# Side chains of a minibinder against an AraC family transcriptional regulator

The target is an AraC family transcriptional regulator from an unclassified Ideonella, and the sequence used here may be only one domain of it. Proteins of this family typically bind DNA through helix-turn-helix motifs.

Target sequence: MRQDDLHTSDLHTHCDGAASAAVAPAWTAARRDPGWRRHVDVPVASRPGALAAWQLRQATDWMRAHLGLSISIADVAAQLKLSPSYFARAFRAATGQPPHQWLLQRRIELALQLLGQPSLPLGEIASLCGFADQAHFSRVFSARLGMPPSHWRARHTG

The site is built mostly from helices, with loops between them. It offers greasy residues such as Leu11, Leu110, Leu114 and Leu128, several arginines including Arg31, Arg37, Arg64 and Arg106, and two acids, Glu109 and Glu124.

The binder is a 92-residue minibinder with three helices. Helices 1 and 3 supply most of its contacts in the starting design.

Starting binder sequence: EEIDFKAIIKNYAKYLTPGKSNEERDKYIKKLIKELKKVKKARREAEKKSPLSEETSRGFEIIEDVIIVAIKRRLKKSKNKKIAEEVEKAIA

The two are predicted to dock like this:
């Protein structure tokens, strides 16, 4: 499903992670149960190895509250009292993408909105969105949007 | 889409410019806390009427994220522990 809460839904970035999500440990990747309706009735056990709904909400709420700050996936895992490696696998099982990719996606979505503000320099936007520097921001942005942030801004400031 | 998220985000993005003094900093933080509460309330009221589309839900989240970034940029320079506690409650 495309994310269209970004500016114009122009992103070719999808939340449908690559097949790499299928490398979970064997006991956590046992099988897909076709009776998923029963799992809705018991949400904690709906998918083996995936974060429970409350864990996912806690993790994503925390990451969103810290978008503009330097954080590590280990910090997020600590909020849930999980090891970083278990958290990363369980998060991917629940969301279809690793936590660092989820975080980058949210940071880019925020940056897209801030690029609509001509008074905000690109370096400021990088800092506001939690990127280490403007070069890193530009590389991640270009990989996801197919053009540098400056070009994107020029095309959308009409 | 009925909600003009772009216009709302533009309005809150004006708070990303740093304040001029510590008193102005704390004043703006308090105002932004009130705005964050209004956005969260509006989202809950919309959810009561019908489930939000993923797009609309994400629009509200982005507004909240802009406001939180604006708060936390100002909070870095503030020495007021009471306002920092108020921020944590509002974000939660």
């Amino acid at each position: 499903m495309r994310q269209d809460d970004l500016h114009t839904s122009d992103l070719h970035t999808h939340c449908d992670g690559a097949a790499s999500a299928a490398v979970a440990p064997a006991w956590t990747a046992a099988r897909r149960d076709p009776g998923w309706r029963r799992h809705v009735d018991v949400p904690v056990a709906s998918r083996p190895g995936a974060l429970a709904a409350w864990q996912l909400r806690q993790a994503t709420d925390w990451m969103r509250a810290h978008l503009g700050l330097s954080i590590s996936i280990a910090d997020v895992a600590a909020q849930l009292k999980l090891s970083p490696s278990y958290f990363a696998r369980a998060f991917r099982a629940a969301t279809g993408q690793p936590p660092h990719q989820w975080l980058l996606q949210r940071r880019i979505e925020l940056a897209l909105q801030l690029l609509g503000q001509p008074s905000l320099p690109l370096g400021e936007i990088a800092s506001l969105c939690g990127f280490a520097d403007q070069a890193h921001f530009s590389r991640v942005f270009s990989a996801r949007l197919g053009m540098p942030p400056s070009h994107w801004r020029a095309r959308h400031t009409g | 889409e009925e909600i003009d998220f772009k216009a709302i985000i533009k309005n809150y993005a004006k708070y990303l410019t740093p304040g001029k003094s510590n008193e102005e900093r704390d004043k703006y933080i308090k105002k932004l806390i009130k705005e964050l509460k209004k956005v969260k309330k509006a989202r809950r009221e919309a959810e009561k009427k019908s489930p939000l589309s993923e797009e609309t839900s994400r629009g509200f989240e982005i507004i909240e994220d802009v406001i939180i970034v604006a708060i936390k940029r100002r909070l870095k320079k503030s020495k007021n522990k009471k306002i920092a506690e108020e921020v944590e409650k509002a974000i939660a």

Every structure and every ranking below is calculated, not measured at the bench, so whether any of these designs really binds is unknown. Each trial edits the parent, meaning the best design so far, and an edit joins the parent only when the result is a better predicted binder.

1. Position 69 of the binder lies in helix 3. What does V69I, which adds one carbon to a greasy side chain, do to the starting design? It gives a better predicted binder, and Ile69 joins the parent. Val69 packs against the target's Leu128. Ile69 keeps that contact and adds Gly68, while the modelled pose moves. The likely reason is size: a slightly larger greasy side chain can bury more surface against a greasy neighbor.

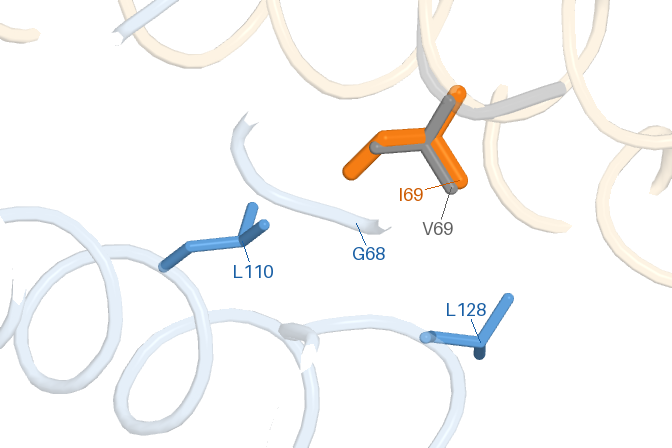
Close-up of V69I, with the old side chain in gray, the new one in orange and the target's Gly68, Leu110 and Leu128 in blue; the old binder is laid onto the new pose. These views use one predicted model apiece and draw its polar contacts as dashes; the text follows the consensus of the predictions, so the two can differ.

2. Also in helix 3, binder residue 65 is an aspartate. How does the parent fare with D65Q, which swaps the acid for a neutral amide? It ranks far lower, and the parent stays as it was. Asp65 forms a salt bridge with the target's Arg64 and packs against Leu67. With Gln65 the model no longer settles on a pose that can be trusted, so its new contacts cannot be read. The loss of negative charge opposite an arginine probably matters here.

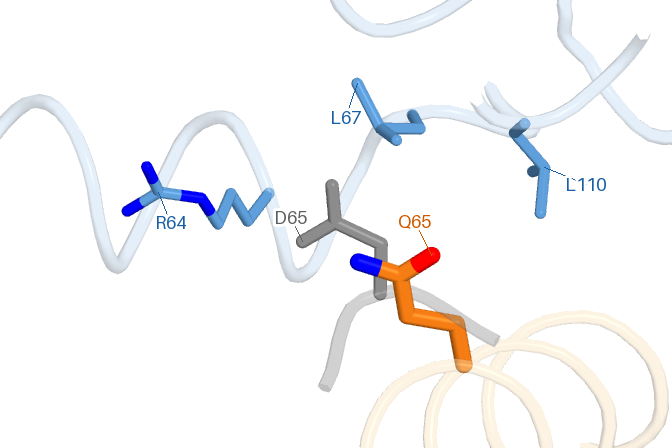
Close-up of D65Q, with the target's Arg64, Leu67 and Leu110 drawn.

3. Glu2 sits in the loop leading into the binder's helix 1. Does E2L, charged to greasy, change the ranking? Hardly: the variant is level with the parent, which is kept. Glu2 only grazes the target's Gly17, whereas Leu2 packs against Ala19 and Ala22. The pose moves too, and elsewhere the binder's Tyr12 gains packing on Leu6 while Val39 loses its packing on Leu11. These gains and losses may roughly offset one another.

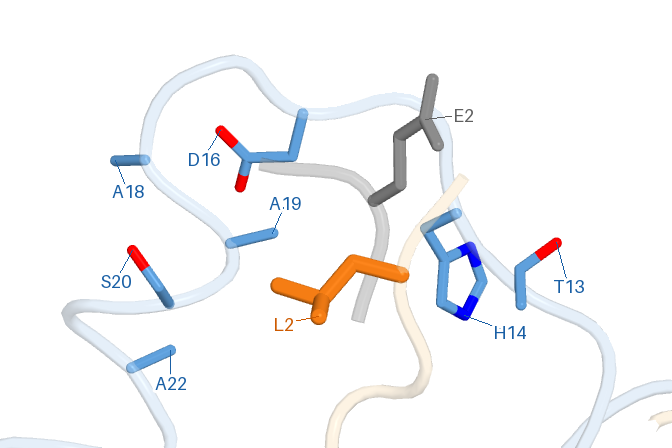
Close-up of E2L, with the target's Thr13, His14, Asp16, Ala18, Ala19, Ser20 and Ala22 drawn.

4. What if the same loop position takes a large aromatic ring instead, through E2F? Again there is no real change in predicted binding, and Glu2 remains in the parent. Phe2 packs against the target's Ala21, replacing Glu2's slight touch on Gly17. Meanwhile the binder's Ile69 loses its contact with Gly68. The ring finds a greasy neighbor, yet the contacts give no sign that this is worth much.

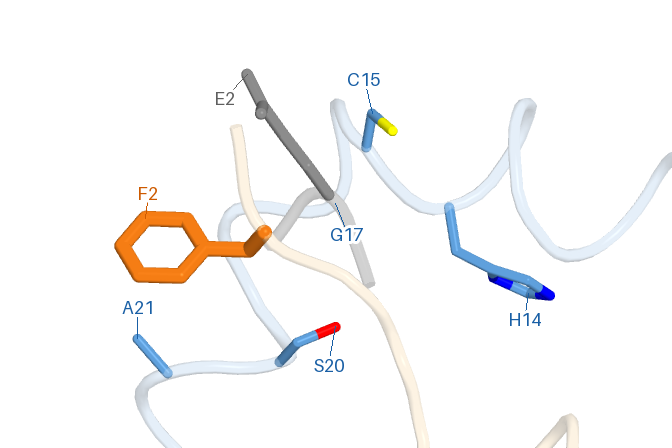
Close-up of E2F, the old binder laid onto the new pose, with the target's His14, Cys15, Gly17, Ser20 and Ala21 drawn.

5. Lys72 is in helix 3, one turn beyond position 69. What does K72L do, trading a long charged side chain for a greasy one? The variant ranks about equal to the parent, so the lysine stays. Lys72's side chain hydrogen-bonds to the backbone of the target's Ala65 and also to His66. Leu72 has neither bond and makes only slight contact with Ala65 and Leu69. The two hydrogen bonds therefore seem to contribute little on balance, perhaps because a lysine must give up water to make them.

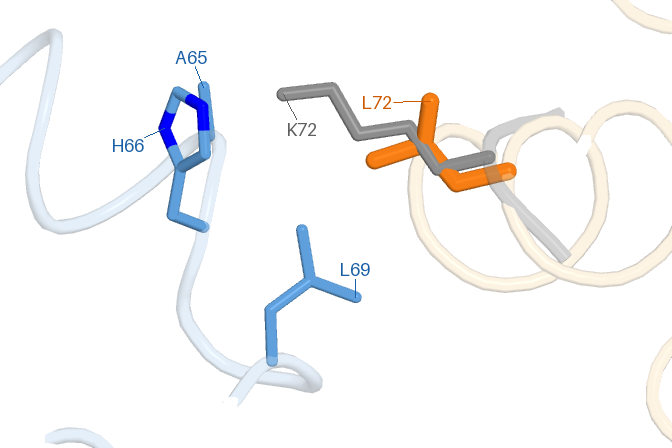
Close-up of K72L, with the target's Ala65, His66 and Leu69 drawn.

6. In helix 1, what follows from K14A, which cuts a long lysine back to a methyl group? Nothing that alters the ranking: the two designs are practically tied, and Lys14 is retained. Lys14 packs against the target's Gln3, and Ala14 has no lasting contact with the target. The pose moves, and the neighbors trade partners. Phe5 gains Ala22, and Ile9 gains Val23 and Pro25 but loses Gln113. Ile8 loses Leu11, and Lys10 loses Gln117. The lysine's own contact looks dispensable.

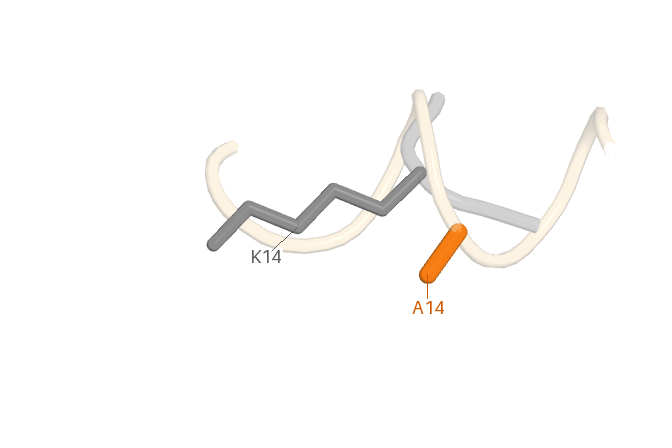
Close-up of K14A, the old binder laid onto the new pose, with no target residue near enough to be drawn.

7. Now two edits arrive together: D4N in the loop before helix 1, and K14P within that helix. Where does the pair rank? It is a poorer predicted binder than the parent, which is unchanged. Asp4 has no steady partner on the target, and Asn4 merely brushes Ala24. Lys14's packing on Gln3 disappears with Pro14, and Ile8 loses Leu11 as the pose moves. Proline commonly disturbs a helix, which may be the trouble, particularly as alanine at position 14 costs nothing noticeable. Still, the pair cannot show which edit is responsible.

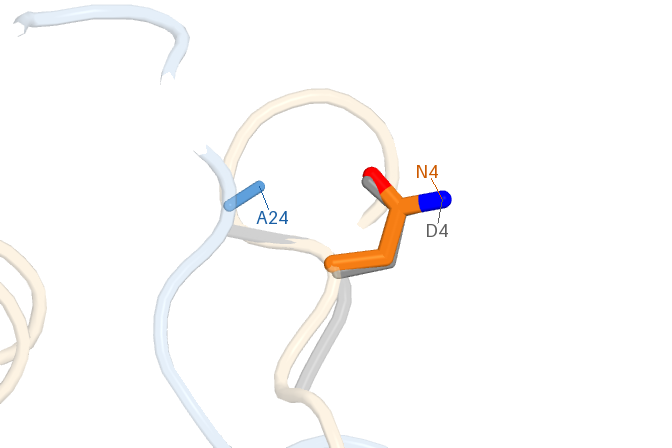
Close-up of D4N, the old binder laid onto the new pose, with the target's Ala24 drawn.

8. Leu16 lies near the end of helix 1. Is L16V, a smaller side chain that is still greasy, an even trade? No, it is predicted to weaken binding, and Leu16 stays. Leu16 packs against the target's Leu114 and Leu128. Val16 holds on to Leu114 but exchanges Leu128 for Leu120. The pose moves: Ile69 gains Leu110 and loses Gly68, Ile68 loses Ala65, and Lys10 loses Gln117. A shorter side chain probably fills this greasy spot less well.

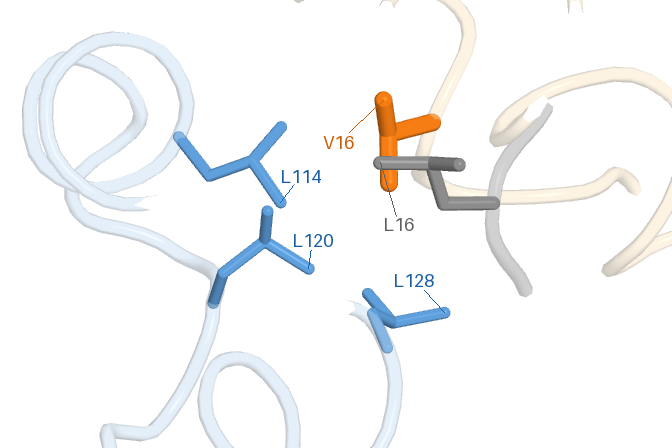
Close-up of L16V, with the target's Leu114, Leu120 and Leu128 drawn.

9. Back in the first loop, what does E2K do, reversing the charge at position 2? It leaves the ranking essentially where it was, and the parent keeps Glu2. The glancing contact with the target's Gly17 is gone, and Lys2 finds no steady partner. As the pose moves, Ile8 and Val39 both lose their packing on Leu11. Since acidic, greasy, aromatic and basic side chains all rank alike here, position 2 appears tolerant.

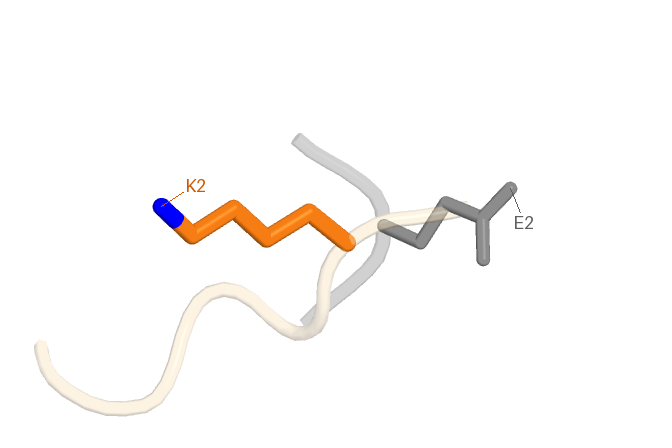
Close-up of E2K, the old binder laid onto the new pose, with no target residue near enough to be drawn.

10. Another pair comes next: K6Q in helix 1 and D65E in helix 3. Does the parent gain or lose by it? It gains: the pair is predicted to strengthen binding, and both edits join the parent. Lys6 has no steady contact, while Gln6 lightly touches the target's Ala26 and Gln113. Glu65 keeps the salt bridge with Arg64 and packs on both Arg64 and Leu67. The pose moves, Glu61 gains a salt bridge with Arg64, and Arg58's side chain gains a hydrogen bond to the backbone of Arg106. Glutamate's extra length with the same charge may help, but neither edit is tested alone, so the credit is shared.

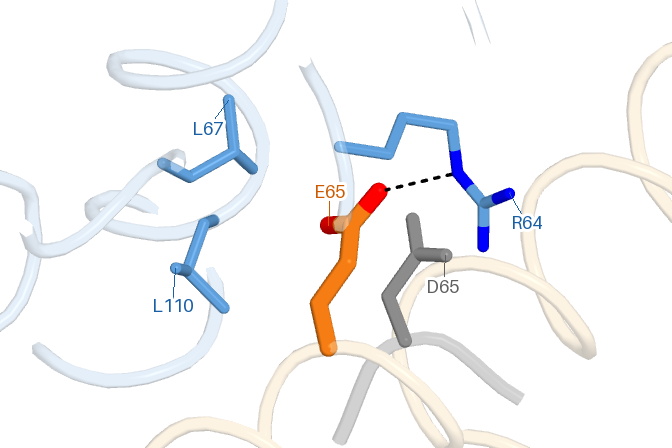
Close-up of D65E, with the target's Arg64, Leu67 and Leu110 drawn.

11. With Gln6, Glu65 and Ile69 now in the parent, what does K72H do in helix 3? It makes no appreciable difference, so Lys72 stays. The lysine's hydrogen bonds to the backbone of the target's Ala65 and to His66 are lost, and His72 packs against Leu69 instead. The pose moves, with Ile8 losing Leu11, Arg58 losing its packing on Arg106 and Glu65 losing its packing on Arg64. Together with K72L, this suggests that position 72 is not demanding.

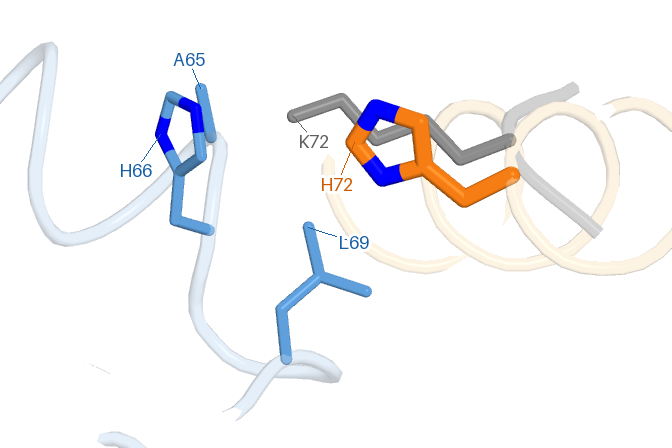
Close-up of K72H, with the target's Ala65, His66 and Leu69 drawn.

12. Lys49 belongs to helix 2. What is the effect of K49A, which removes both charge and length? The variant and the parent come out even, and the lysine is kept. Neither Lys49 nor Ala49 has a steady contact with the target, so a flat result is what one would expect.

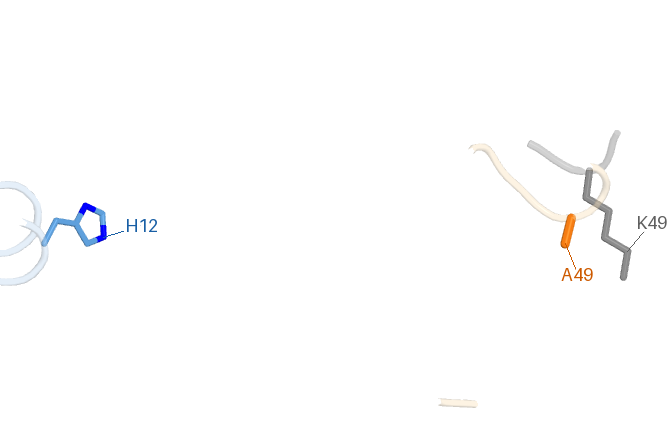
Close-up of K49A, with the target's His12 drawn.

13. Position 69 returns, this time with I69M, which replaces a branched side chain with a longer, flexible one. How does it compare? It ranks lower than the parent, and Ile69 holds its place. Ile69 packs against the target's Leu128, while Met69 packs against both Leu128 and Leu110. By contacts alone the methionine looks no worse, so they do not explain the drop. One possibility is that a flexible side chain loses more freedom when it is buried.

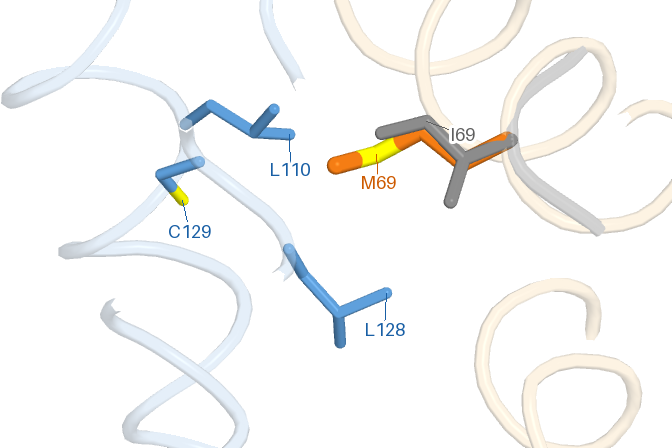
Close-up of I69M, with the target's Leu110, Leu128 and Cys129 drawn.

14. What becomes of the parent when E1L, in the first loop, is combined with E65Q in helix 3? The double variant is a far poorer predicted binder, and the parent stands. Glu1's packing on the target's Cys15 is lost. Glu65's salt bridge with Arg64 also goes, leaving Gln65 with slight touches on Arg64, Leu67 and Leu110. Arg58 loses its packing on Arg106 and its hydrogen bond to that residue's backbone, and Lys10 loses Gln117. In return, Gln6 hydrogen-bonds to Gln117 and Ile9 packs on it. The missing charge at 65 is a plausible culprit, given the similar fall with D65Q, though E1L may contribute.

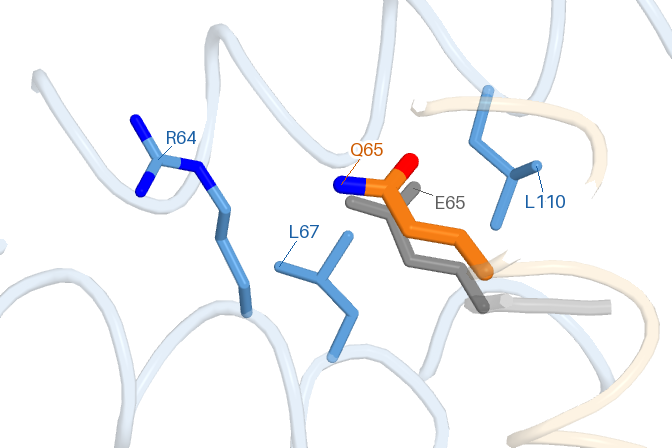
Close-up of E65Q, with the target's Arg64, Leu67 and Leu110 drawn.

15. Can the parent absorb L16Q in helix 1 together with R58E in helix 3? It cannot: the pair ranks far below the parent, which is retained. Leu16 packs against the target's Leu114 and Leu128. Arg58 makes a salt bridge with Glu109, packs on Trp27, Arg106 and Glu109, and hydrogen-bonds through its side chain to the backbone of Arg106. The variant has no dependable modelled pose, so its contacts cannot be judged. A polar group among leucines and an acid facing Glu109 are both likely to hurt, but their shares cannot be separated.

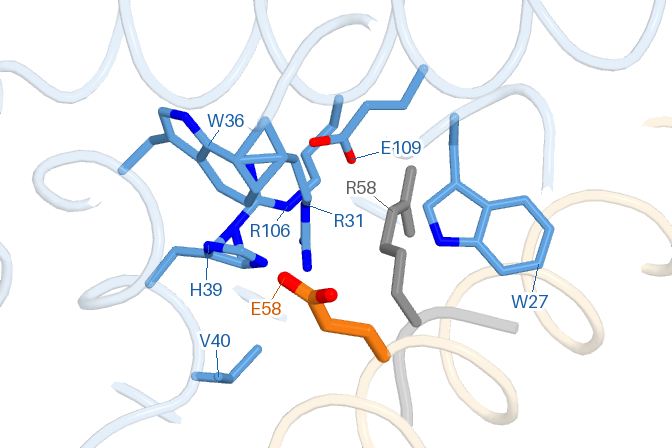
Close-up of R58E, the variant laid onto the earlier design's pose, with the target's Trp27, Arg31, Trp36, His39, Val40, Arg106 and Glu109 drawn.

The best design overall is therefore the parent set in trial 10: the starting binder with V69I, K6Q and D65E. It is a better predicted binder than the start, and its modelled interface is a confident one.

Final binder sequence: EEIDFQAIIKNYAKYLTPGKSNEERDKYIKKLIKELKKVKKARREAEKKSPLSEETSRGFEIIEEVIIIAIKRRLKKSKNKKIAEEVEKAIA

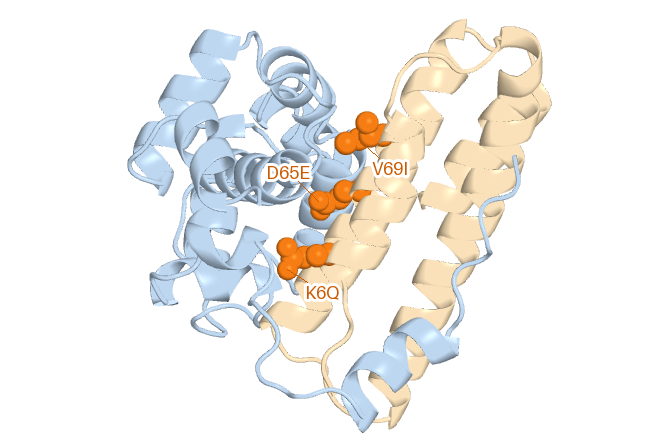
The whole final complex, with the target in pale blue, the binder in pale orange and the side chains that differ from the start as orange spheres.

What, then, does this target want from a binder? The predictions favor a helix 3 that carries acids toward the target's arginines. Glu61, Glu64 and Glu65 all pair with Arg64, and Glu54 pairs with Arg31 and Arg37. Of these, only position 65 is tested. It seems to need a negative charge, since glutamine there accompanies a large predicted loss both times, once on its own. Glutamate may suit it better than aspartate, but that edit came with K6Q.

The greasy patch around Leu114 and Leu128 favors well-sized, branched aliphatic side chains: leucine at 16, where valine is poorer, and isoleucine at 69, where both valine and methionine are poorer. Arg58 and Arg73 answer the target's two acids, Glu109 and Glu124. Keeping them is sensible, although position 73 is untested and R58E was tried only alongside L16Q.

Positions 2, 49 and 72 tolerate every change tried, and position 14 accepts alanine, so they are reasonable places to adjust other properties. The things to avoid are a neutral side chain at 65, a shortened one at 16 and, more tentatively, a proline inside helix 1, a polar residue at 16 or an acid at 58.